# Antibody mutations against a Phytophthora gag domain-containing protein

The target, retrotransposon gag domain-containing protein from Phytophthora: MPKPTTDASWEVEISEKTDRPIRWNGQNWEYYKKLMGLAVRKKDVELFKIMKGDTVFDENWSAAKKEWWEGQQLDFQEIIFSTVCTDMGQQLMELKDGSAMWKFLRDRYEGTANDQTRAMTKRQLYAQLEAARCKPNGNVE

The starting antibody Fv, numbered sequentially along each chain: VH: EVQLVESGGGLVQPGGSLRLSCAASGFTFSYFGMSWVRQAPGKGLEWVSVIWTRGSTNYADSVKGRFTISRHNSKNTLYLQMNSLRAEDTAVYYCARRSVGLSVWGQGTTVTVSS VL: DIVMTQSPSFLSASVGDRVTITCRASQGILVISLAWYQQKPGKAPKLLIYAASKLRSGVPSRFSGSGSGTEFTLTISSLQPEDFATYYCQQSDALSPITFGQGTKLEIK

In silico complex, binder last:
């Protein structure tokens, strides 16, 4: 949800070391998404294709290609985990791979997952926002 | 068969330069990040550098500013340019392919830095 | 930088023994970032385990890994003669220097 431009929680904090988001709190999805796309594409074009859904897992791949895919997913997970706050990271930990984690974030924050997401009641939306919201300073739990 | 073969090691004086090469075969080289790892005589493994598929790089602090990793995807070759060499750079240098870890390793090439 | 400390540095054991090697990180790391390698004298290292607990294809099932946070273990359930080697843990954060533990040398008693 958009917030006034002076709200510190709306800003996407950027790591000085990596130029990536750090401790992202679920606010300003479009800027976070843009920064993540730049970070992934700069590192690995094939991983960027995976992020976009242009490349998907194929059970008919050779064992070597499947290992390559697994390596790409581990890299994607590491990137996502390094950018989100602790509470969000804990929610993502149960997901199968980096593609599933990214899909989860996209579906939750773009509001385009399905009609049920668009029809969420005011109460359900507030509960979802409180569950995903992280403290500005990223407490470790 | 997937293979990595290092070359270019040798004896060099302190302050000198050396360029290592790693020839890759049996896989699509441009799909993988590549690393150099070194091992001094009788010592453990020390990561040196990584280069990703788009050419972004990172280095161990001990070699930053002196070593440059590069790749030539159409030649299936990884390089390590080593400048301002020191005695502590003496080691076997391995190239390794990165996937689920450092999944494929070469046999190494030996660099000796001494007067 | 993340310092990886292995214990013990040296281990003497008999064929058939259960062996456990510990790797401790100076700060918490993700399970997905932890790998174990085996190196025999005069040879290149070999990846055994990745993502803390996943066995690389072709590695015998007597090898296993576990752990989270700052403490990880490699276990060999029944030591075989070919397992005498030096073992290294490694963390691989995409953003920081990759670091190895100092190694654990495993010898036959």
């Amino acid at each position: 949800m958009p917030k006034p431009t002076t709200d510190a929680s709306w800003e996407v904090e950027i790591s000085e070391k990596t130029d990536r988001p750090i401790r992202w709190n679920g606010q300003n999805w479009e800027y976070y998404k843009k920064l993540m796309g730049l970070a992934v594409r700069k590192k690995d074009v094939e991983l960027f294709k995976i992020m976009k859904g242009d490349t998907v897992f194929d059970e008919n791949w050779s064992a070597a290609k499947k290992e390559w895919w697994e390596g790409q997913q581990l890299d994607f997970q590491e990137i996502i985990f390094s950018t989100v706050c602790t509470d969000m990271g804990q929610q993502l930990m149960e997901l199968k791979d980096g593609s599933a984690m990214w899909k989860f974030l996209r579906d939750r924050y773009e509001g385009t997952a399905n009609d049920q997401t668009r029809a969420m009641t005011k109460r359900q939306l507030y509960a979802q926002l409180e569950a995903a919201r992280c403290k500005p300073n990223g407490n470790v739990e | 068969e997937v293979q990595l073969v290092e070359s270019g090691g040798g004896l060099v004086q302190p302050g000198g330069s050396l360029r290592l090469s790693c020839a890759a075969s049996g896989f699509t080289f441009s799909y993988f990040g590549m690393s150099w790892v070194r091992q001094a005589p009788g010592k453990g493994l020390e990561w040196v550098s990584v280069i990703w598929t788009r050419g972004s790089t990172n280095y161990a602090d001990s070699v930053k500013g002196r070593f440059t990793i590069s790749r030539h995807n159409s030649k299936n070759t990884l390089y390590l340019q080593m400048n301002s060499l020191r005695a502590e750079d003496t080691a076997v240098y391995y190239c390794a392919r990165r996937s689920v870890g450092l999944s494929v390793w070469g046999q190494g090439t030996t660099v000796t830095v001494s007067s | 930088d993340i310092v990886m400390t292995q214990s013990p540095s040296f281990l003497s054991a008999s064929v058939g023994d259960r062996v456990t090697i510990t790797c401790r990180a100076s700060q918490g790391i993700l399970v997905i970032s932890l790998a174990w390698y085996q190196q025999k004298p005069g040879k290149a290292p070999k990846l055994l385990i990745y993502a803390a607990s996943k066995l690389r294809s072709g590695v015998p099932s007597r090898f296993s890994g576990s752990g989270s946070g700052t403490e990880f273990t490699l276990t060999i359930s029944s030591l075989q003669p070919e397992d005498f080697a030096t073992y290294y843990c490694q963390q691989s954060d995409a953003l920081s220097p990759i670091t190895f533990g100092q190694g654990t040398k495993l010898e036959i008693k």

All structures and binding outcomes here are computed predictions, not measurements.

## Trial 1

What is VH W52Y/V100L predicted to do to the interaction with the target?

Result: It loosens the interaction, so the starting design remains the parent. VH Tyr52 lies against target Lys43 as tryptophan does. In CDR-H3, VH Val100 touches target Glu67, Glu70 and Leu74, but leucine misses Leu74. That lost hydrophobic contact may explain the decline, though neither mutation is tested alone.

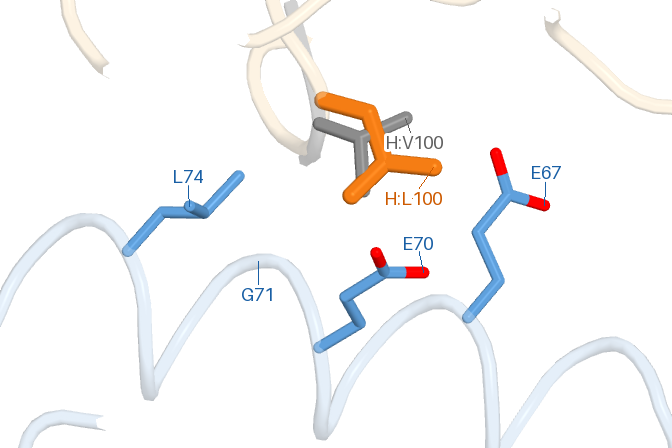
VH V100L beside target Glu67, Glu70, Gly71 and Leu74, with the old side chain gray, the new one orange and the target's residues blue. In every panel, a dashed line is a polar contact in that particular model; the discussion ignores those that don't recur across predictions.

## Trial 2

Does VH Y31L/R54Q weaken or strengthen the modelled association?

Result: It strengthens it, and this variant becomes the parent. In CDR-H1, VH Leu31 keeps tyrosine's contacts with target Glu46 and Trp68, including the backbone hydrogen bond. In CDR-H2, VH Gln54 still rests on target Lys42 through Val45 but loses a backbone hydrogen bond to Lys43. Removing a positive charge beside two lysines may help, although either mutation could be responsible.

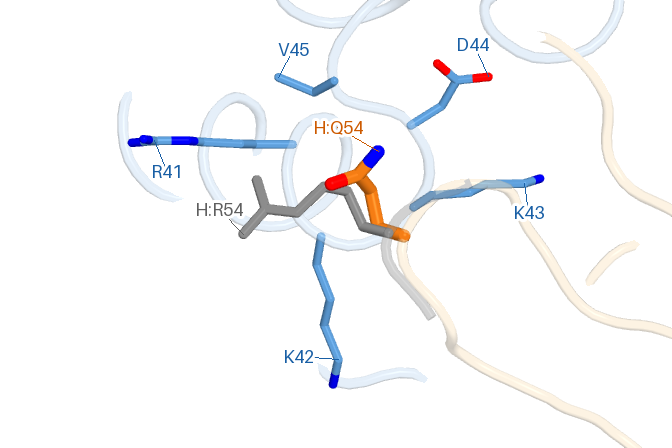
VH R54Q with target Arg41 through Val45.

## Trial 3

Is predicted binding worse or better with VL G28R/Y50G?

Result: Neither, and the parent stays. VL Arg28 in CDR-L1 finds no lasting partner. Glycine at VL framework position 50 gives up tyrosine's hydrogen bond to target Glu70 and its packing on Glu70 and Leu74. Those contacts appear dispensable, though rearranged VH contacts may compensate.

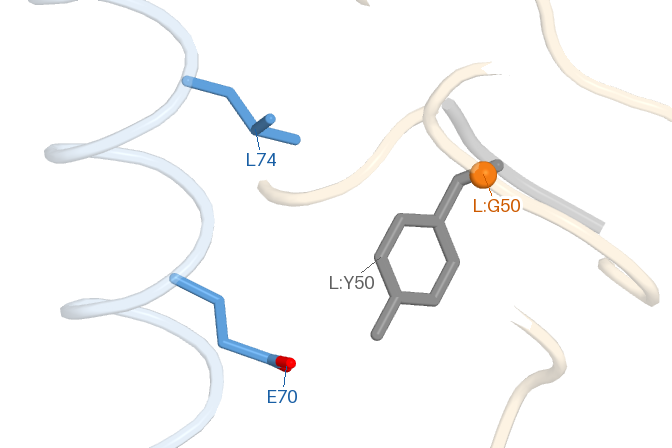
VL Y50G with target Glu70 and Leu74.

## Trial 4

Say what VH L31F with VL Y50R is expected to do to the interaction.

Result: It loosens it greatly, and both mutations are dropped. The antibody can no longer be placed reliably, so contacts cannot explain why. VH position 31, beside target Trp68, has already accommodated an aromatic ring, which casts tentative suspicion on VL Arg50.

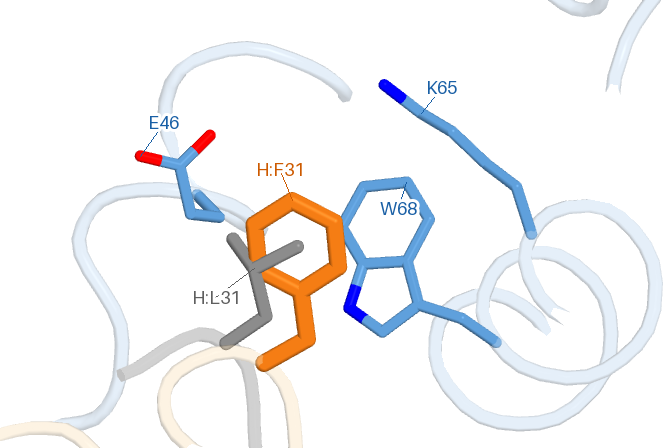
VH L31F with target Glu46, Lys65 and Trp68.

## Trial 5

Does VH S103Y with VL R56K weaken or strengthen the predicted association?

Result: It does neither, so the parent stands. In CDR-L2, VL Lys56 loses arginine's salt bridge and packing with target Glu67. In CDR-H3, VH Tyr103 leans on that glutamate, which serine only grazes. The changes may cancel, or both may matter little.

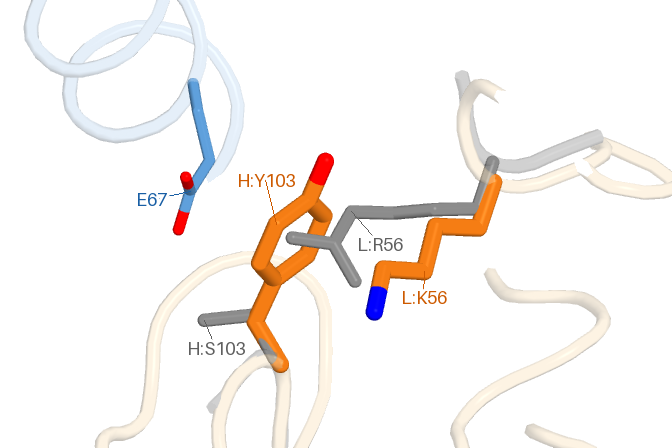
VH S103Y and VL R56K around target Glu67.

## Trial 6

Is modelled binding worse or better with VH F32V/T53R?

Result: Much worse, and the parent is kept. VH Phe32 packs against target Trp68, which the smaller valine hardly reaches. VH Arg53 gains a salt bridge to target Asp44 and touches Glu46, but loses threonine's hydrogen bond to the Lys43 backbone. The new charge pair apparently cannot make up for what is lost.

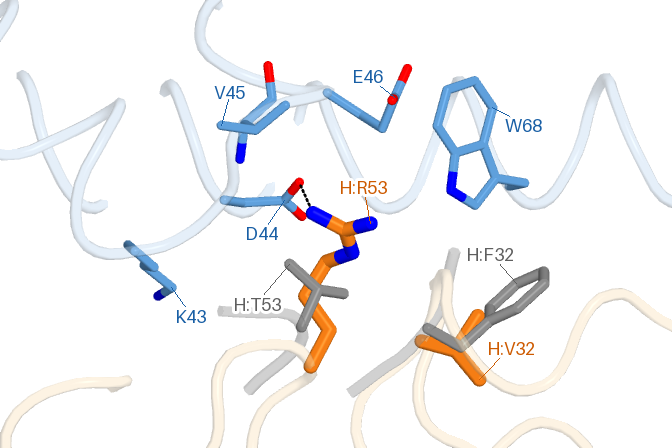
VH F32V/T53R with target Lys43 through Glu46 and Trp68.

## Trial 7

What is VH V100G with VL I29T predicted to do to the interaction?

Result: It loosens it, and neither mutation is kept. Without a side chain, VH Gly100 only brushes target Gly71 and Leu74, and neighboring VH Ser99 loses its hydrogen bond to target Glu67. VL position 29 has little target contact before or after, so losing valine's packing is the likelier cause, despite new salt bridges elsewhere.

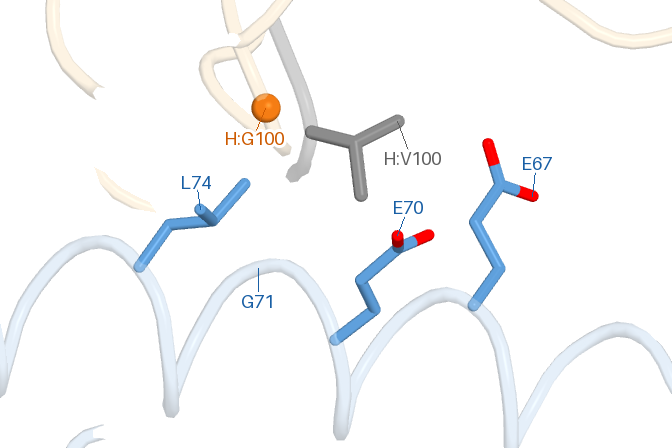
VH V100G with target Glu67, Glu70, Gly71 and Leu74.

## Trial 8

Does VH Q54D/V100Y weaken or strengthen the computed association?

Result: It weakens it sharply, leaving the parent in place. No dependable binding arrangement emerges, so explanations are speculative. VH Asp54 would bring negative charge near target Asp44, while VH Tyr100 would put a large ring where valine fits against the target helix.

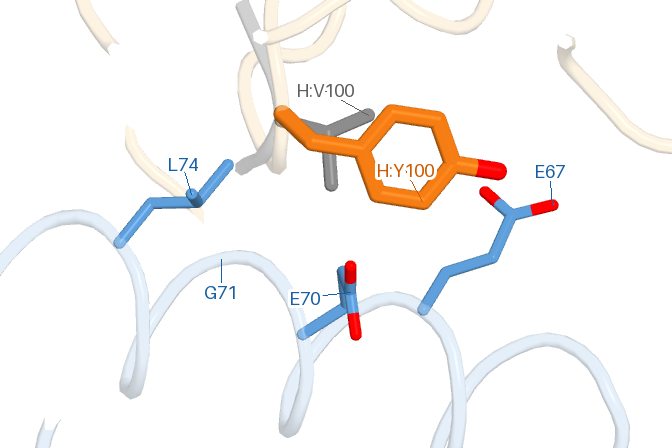
VH V100Y with target Glu67, Glu70, Gly71 and Leu74.

## Trial 9

Is binding expected to be worse or better with VH S99Q and VL Y50H?

Result: Far worse, and the parent stays. VH Gln99 trades serine's hydrogen bond to target Glu67 for bonds to Gln72 and Asp75, and presses on Gly71. VL His50 scarcely reaches target Glu70 and Leu74, and VL Lys54 loses its salt bridge to Glu70. Since glycine is tolerated at VL position 50, the longer glutamine may be displacing the interface.

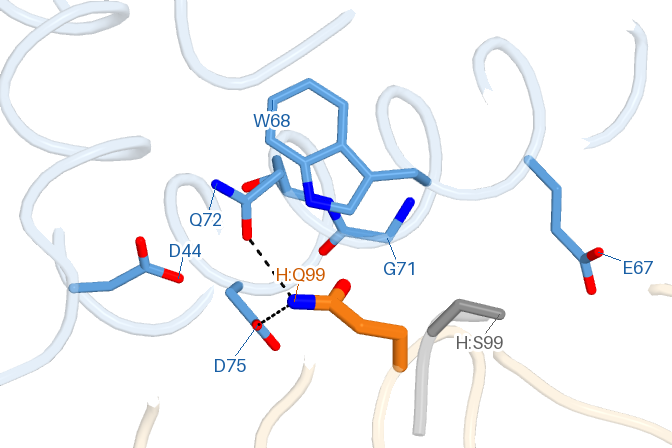
VH S99Q with target residues including Glu67, Gly71, Gln72 and Asp75.

## Trial 10

Say what VH V100Y with VL R56Y does to the modelled interaction.

Result: It loosens it, so both are discarded. VH Tyr100 keeps valine's contacts and adds target Gly71, but VH Trp52 and Thr53 lose their hold on target Lys43 and Asp44. VL Tyr56 replaces a salt bridge to target Glu67 with a hydrogen bond. That bridge is lost without penalty in trial 5, so bulk at VH position 100 is the stronger suspect.

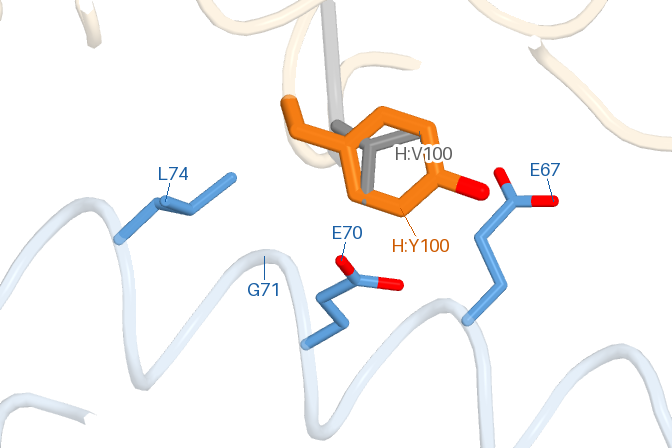
VH V100Y against target Glu67, Glu70, Gly71 and Leu74.

## Trial 11

Does VH S56G/S99A weaken or strengthen the predicted association?

Result: It does neither, and the parent is unchanged. VH Gly56 loses only a glancing contact with target Lys42. VH Ala99 cannot make serine's hydrogen bond to target Glu67, suggesting that small size matters more here than the hydroxyl.

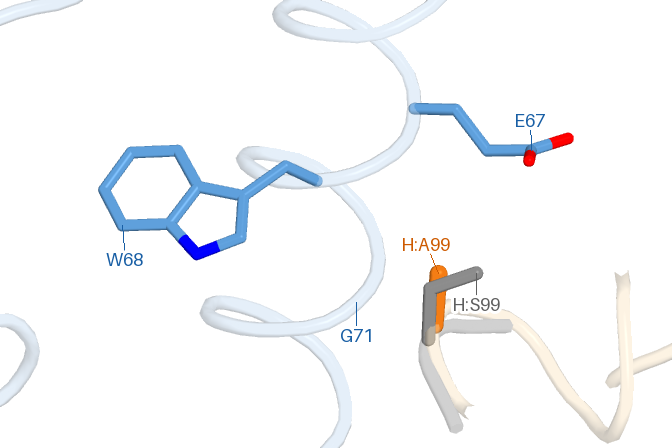
VH S99A with target Glu67, Trp68 and Gly71.

## Trial 12

Is computed binding worse or better with VH F32V/S99K?

Result: Much worse, so the parent stands. There is no trustworthy complex to inspect. Both mutations echo earlier setbacks: VH Val32 removes the ring beside target Trp68, and VH Lys99 is another long side chain where serine and alanine fit. Either could be responsible.

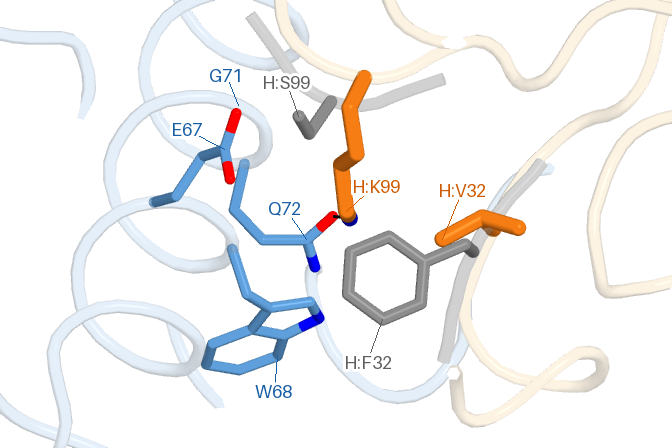
VH F32V/S99K with target Glu67, Trp68, Gly71 and Gln72.

## Trial 13

What is VH L31I with VL L95I expected to do to the interaction?

Result: Nothing notable; the interaction holds and the parent stays. VH Ile31 reproduces leucine's contacts with target Glu46 and Trp68. In CDR-L3, VL Ile95 loses a backbone hydrogen bond to target Lys17 and only skims Thr18 and Glu78. Both positions seem to accept either isomer.

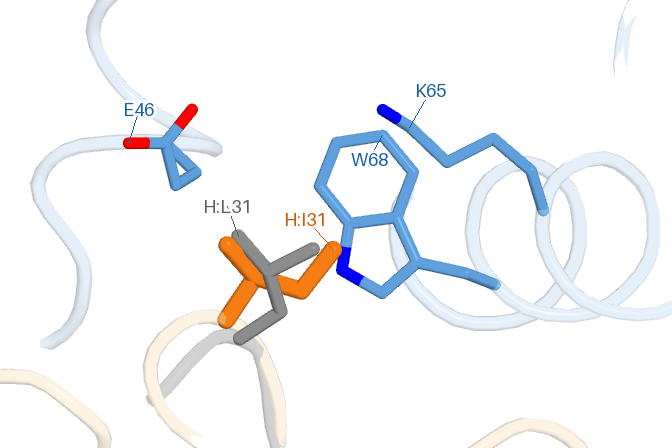
VH L31I with target Glu46, Lys65 and Trp68.

## Trial 14

Does VH Q54S with VL D93S weaken or strengthen the modelled association?

Result: It strengthens it, and this variant becomes the parent. VH Ser54 touches fewer residues than glutamine but hydrogen-bonds to the backbone of target Lys42 and Lys43. VH Thr53 and Ser56 gain bonds to target Asp44 and the Lys42 backbone, respectively, suggesting that a small residue lets CDR-H2 settle closer. VL Ser93 remains marginal but removes a negative charge near target Glu78, which may also help.

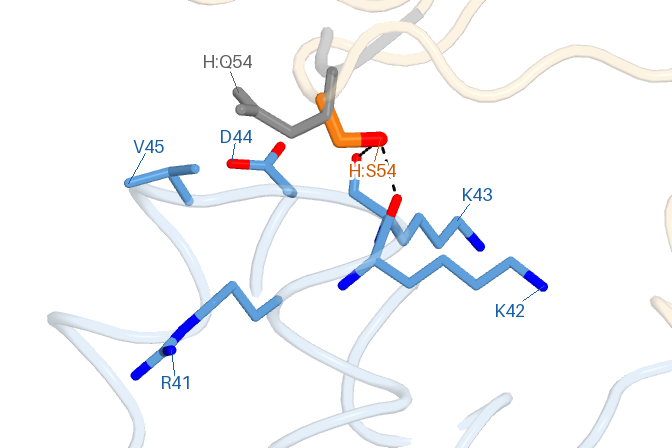
VH Q54S with target Arg41 through Val45.

## Trial 15

Is predicted binding worse or better with VL R56H/S93W?

Result: Neither, so the parent is retained. VL His56 exchanges arginine's salt bridge to target Glu67 for a hydrogen bond, again suggesting that the bridge is optional. VL Trp93, like serine, hardly meets target Glu78, so its large ring adds no real packing.

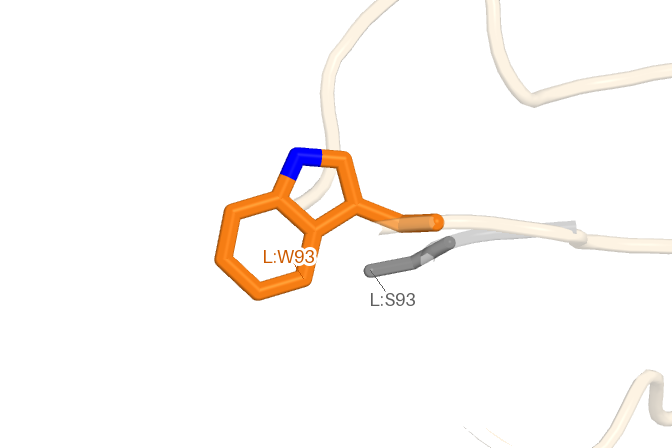
VL S93W, with no target residue near enough to be drawn.

## Trial 16

Say what VH R98N with VL L30D is predicted to do to the interaction.

Result: It loosens it severely, and both are dropped. VH Arg98 forms a salt bridge with target Asp75, despite lying near positively charged Lys43, whereas asparagine makes no lasting contact. VL Asp30 still touches target Phe81, but a carboxylate suits that ring less well than leucine does. Both changes plausibly contribute.

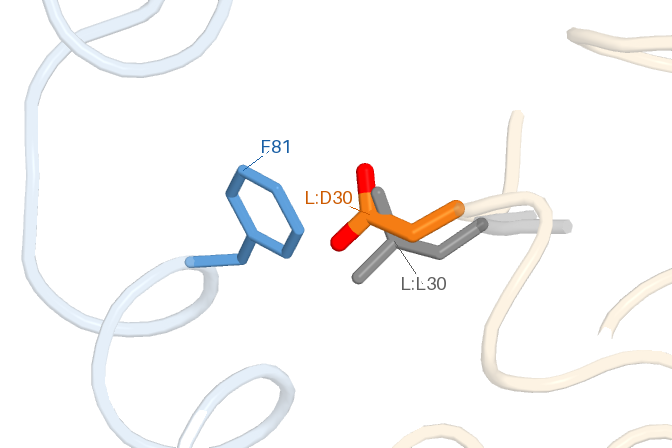
VL L30D with target Phe81.

## What this target wants from a binder

The best design comes from trial 14. It carries VH Y31L/R54S and VL D93S, and is predicted to bind far better than the start.

Its sequence: VH: EVQLVESGGGLVQPGGSLRLSCAASGFTFSLFGMSWVRQAPGKGLEWVSVIWTSGSTNYADSVKGRFTISRHNSKNTLYLQMNSLRAEDTAVYYCARRSVGLSVWGQGTTVTVSS VL: DIVMTQSPSFLSASVGDRVTITCRASQGILVISLAWYQQKPGKAPKLLIYAASKLRSGVPSRFSGSGSGTEFTLTISSLQPEDFATYYCQQSSALSPITFGQGTKLEIK

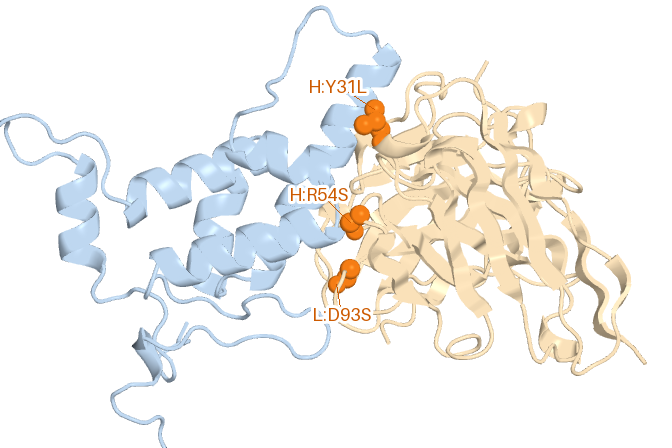
The final complex, with the target pale blue, the binder pale orange and side chains that differ from the start shown as orange spheres.

Because mutations come in pairs, individual preferences remain inferences. Along the target helix spanning Glu67 to Phe81, the predictions favor aromatic VH Phe32 against Trp68, compact VH Val100 against Leu74, positive VH Arg98 opposite Asp75 and hydrophobic VL Leu30 against Phe81. VL Ile32 also packs along this helix but is never varied.

At target Lys42 through Asp44, they favor small hydrogen-bonding residues, VH Thr53 and Ser54. Leucine or isoleucine suits VH position 31, and serine or alanine suits VH position 99. VL positions 56 and 93 look more permissive.

The predictions argue against shrinking VH Phe32, lengthening VH Ser99, moving VH Val100 to a larger or smaller residue, and removing VH Arg98. They also caution against aspartate at VH position 54 or VL position 30, and against arginine at VH position 53. Arginine and histidine at VL position 50 appear only in much poorer designs. An added salt bridge or hydrogen bond does not reliably improve predicted binding when neighboring contacts are lost.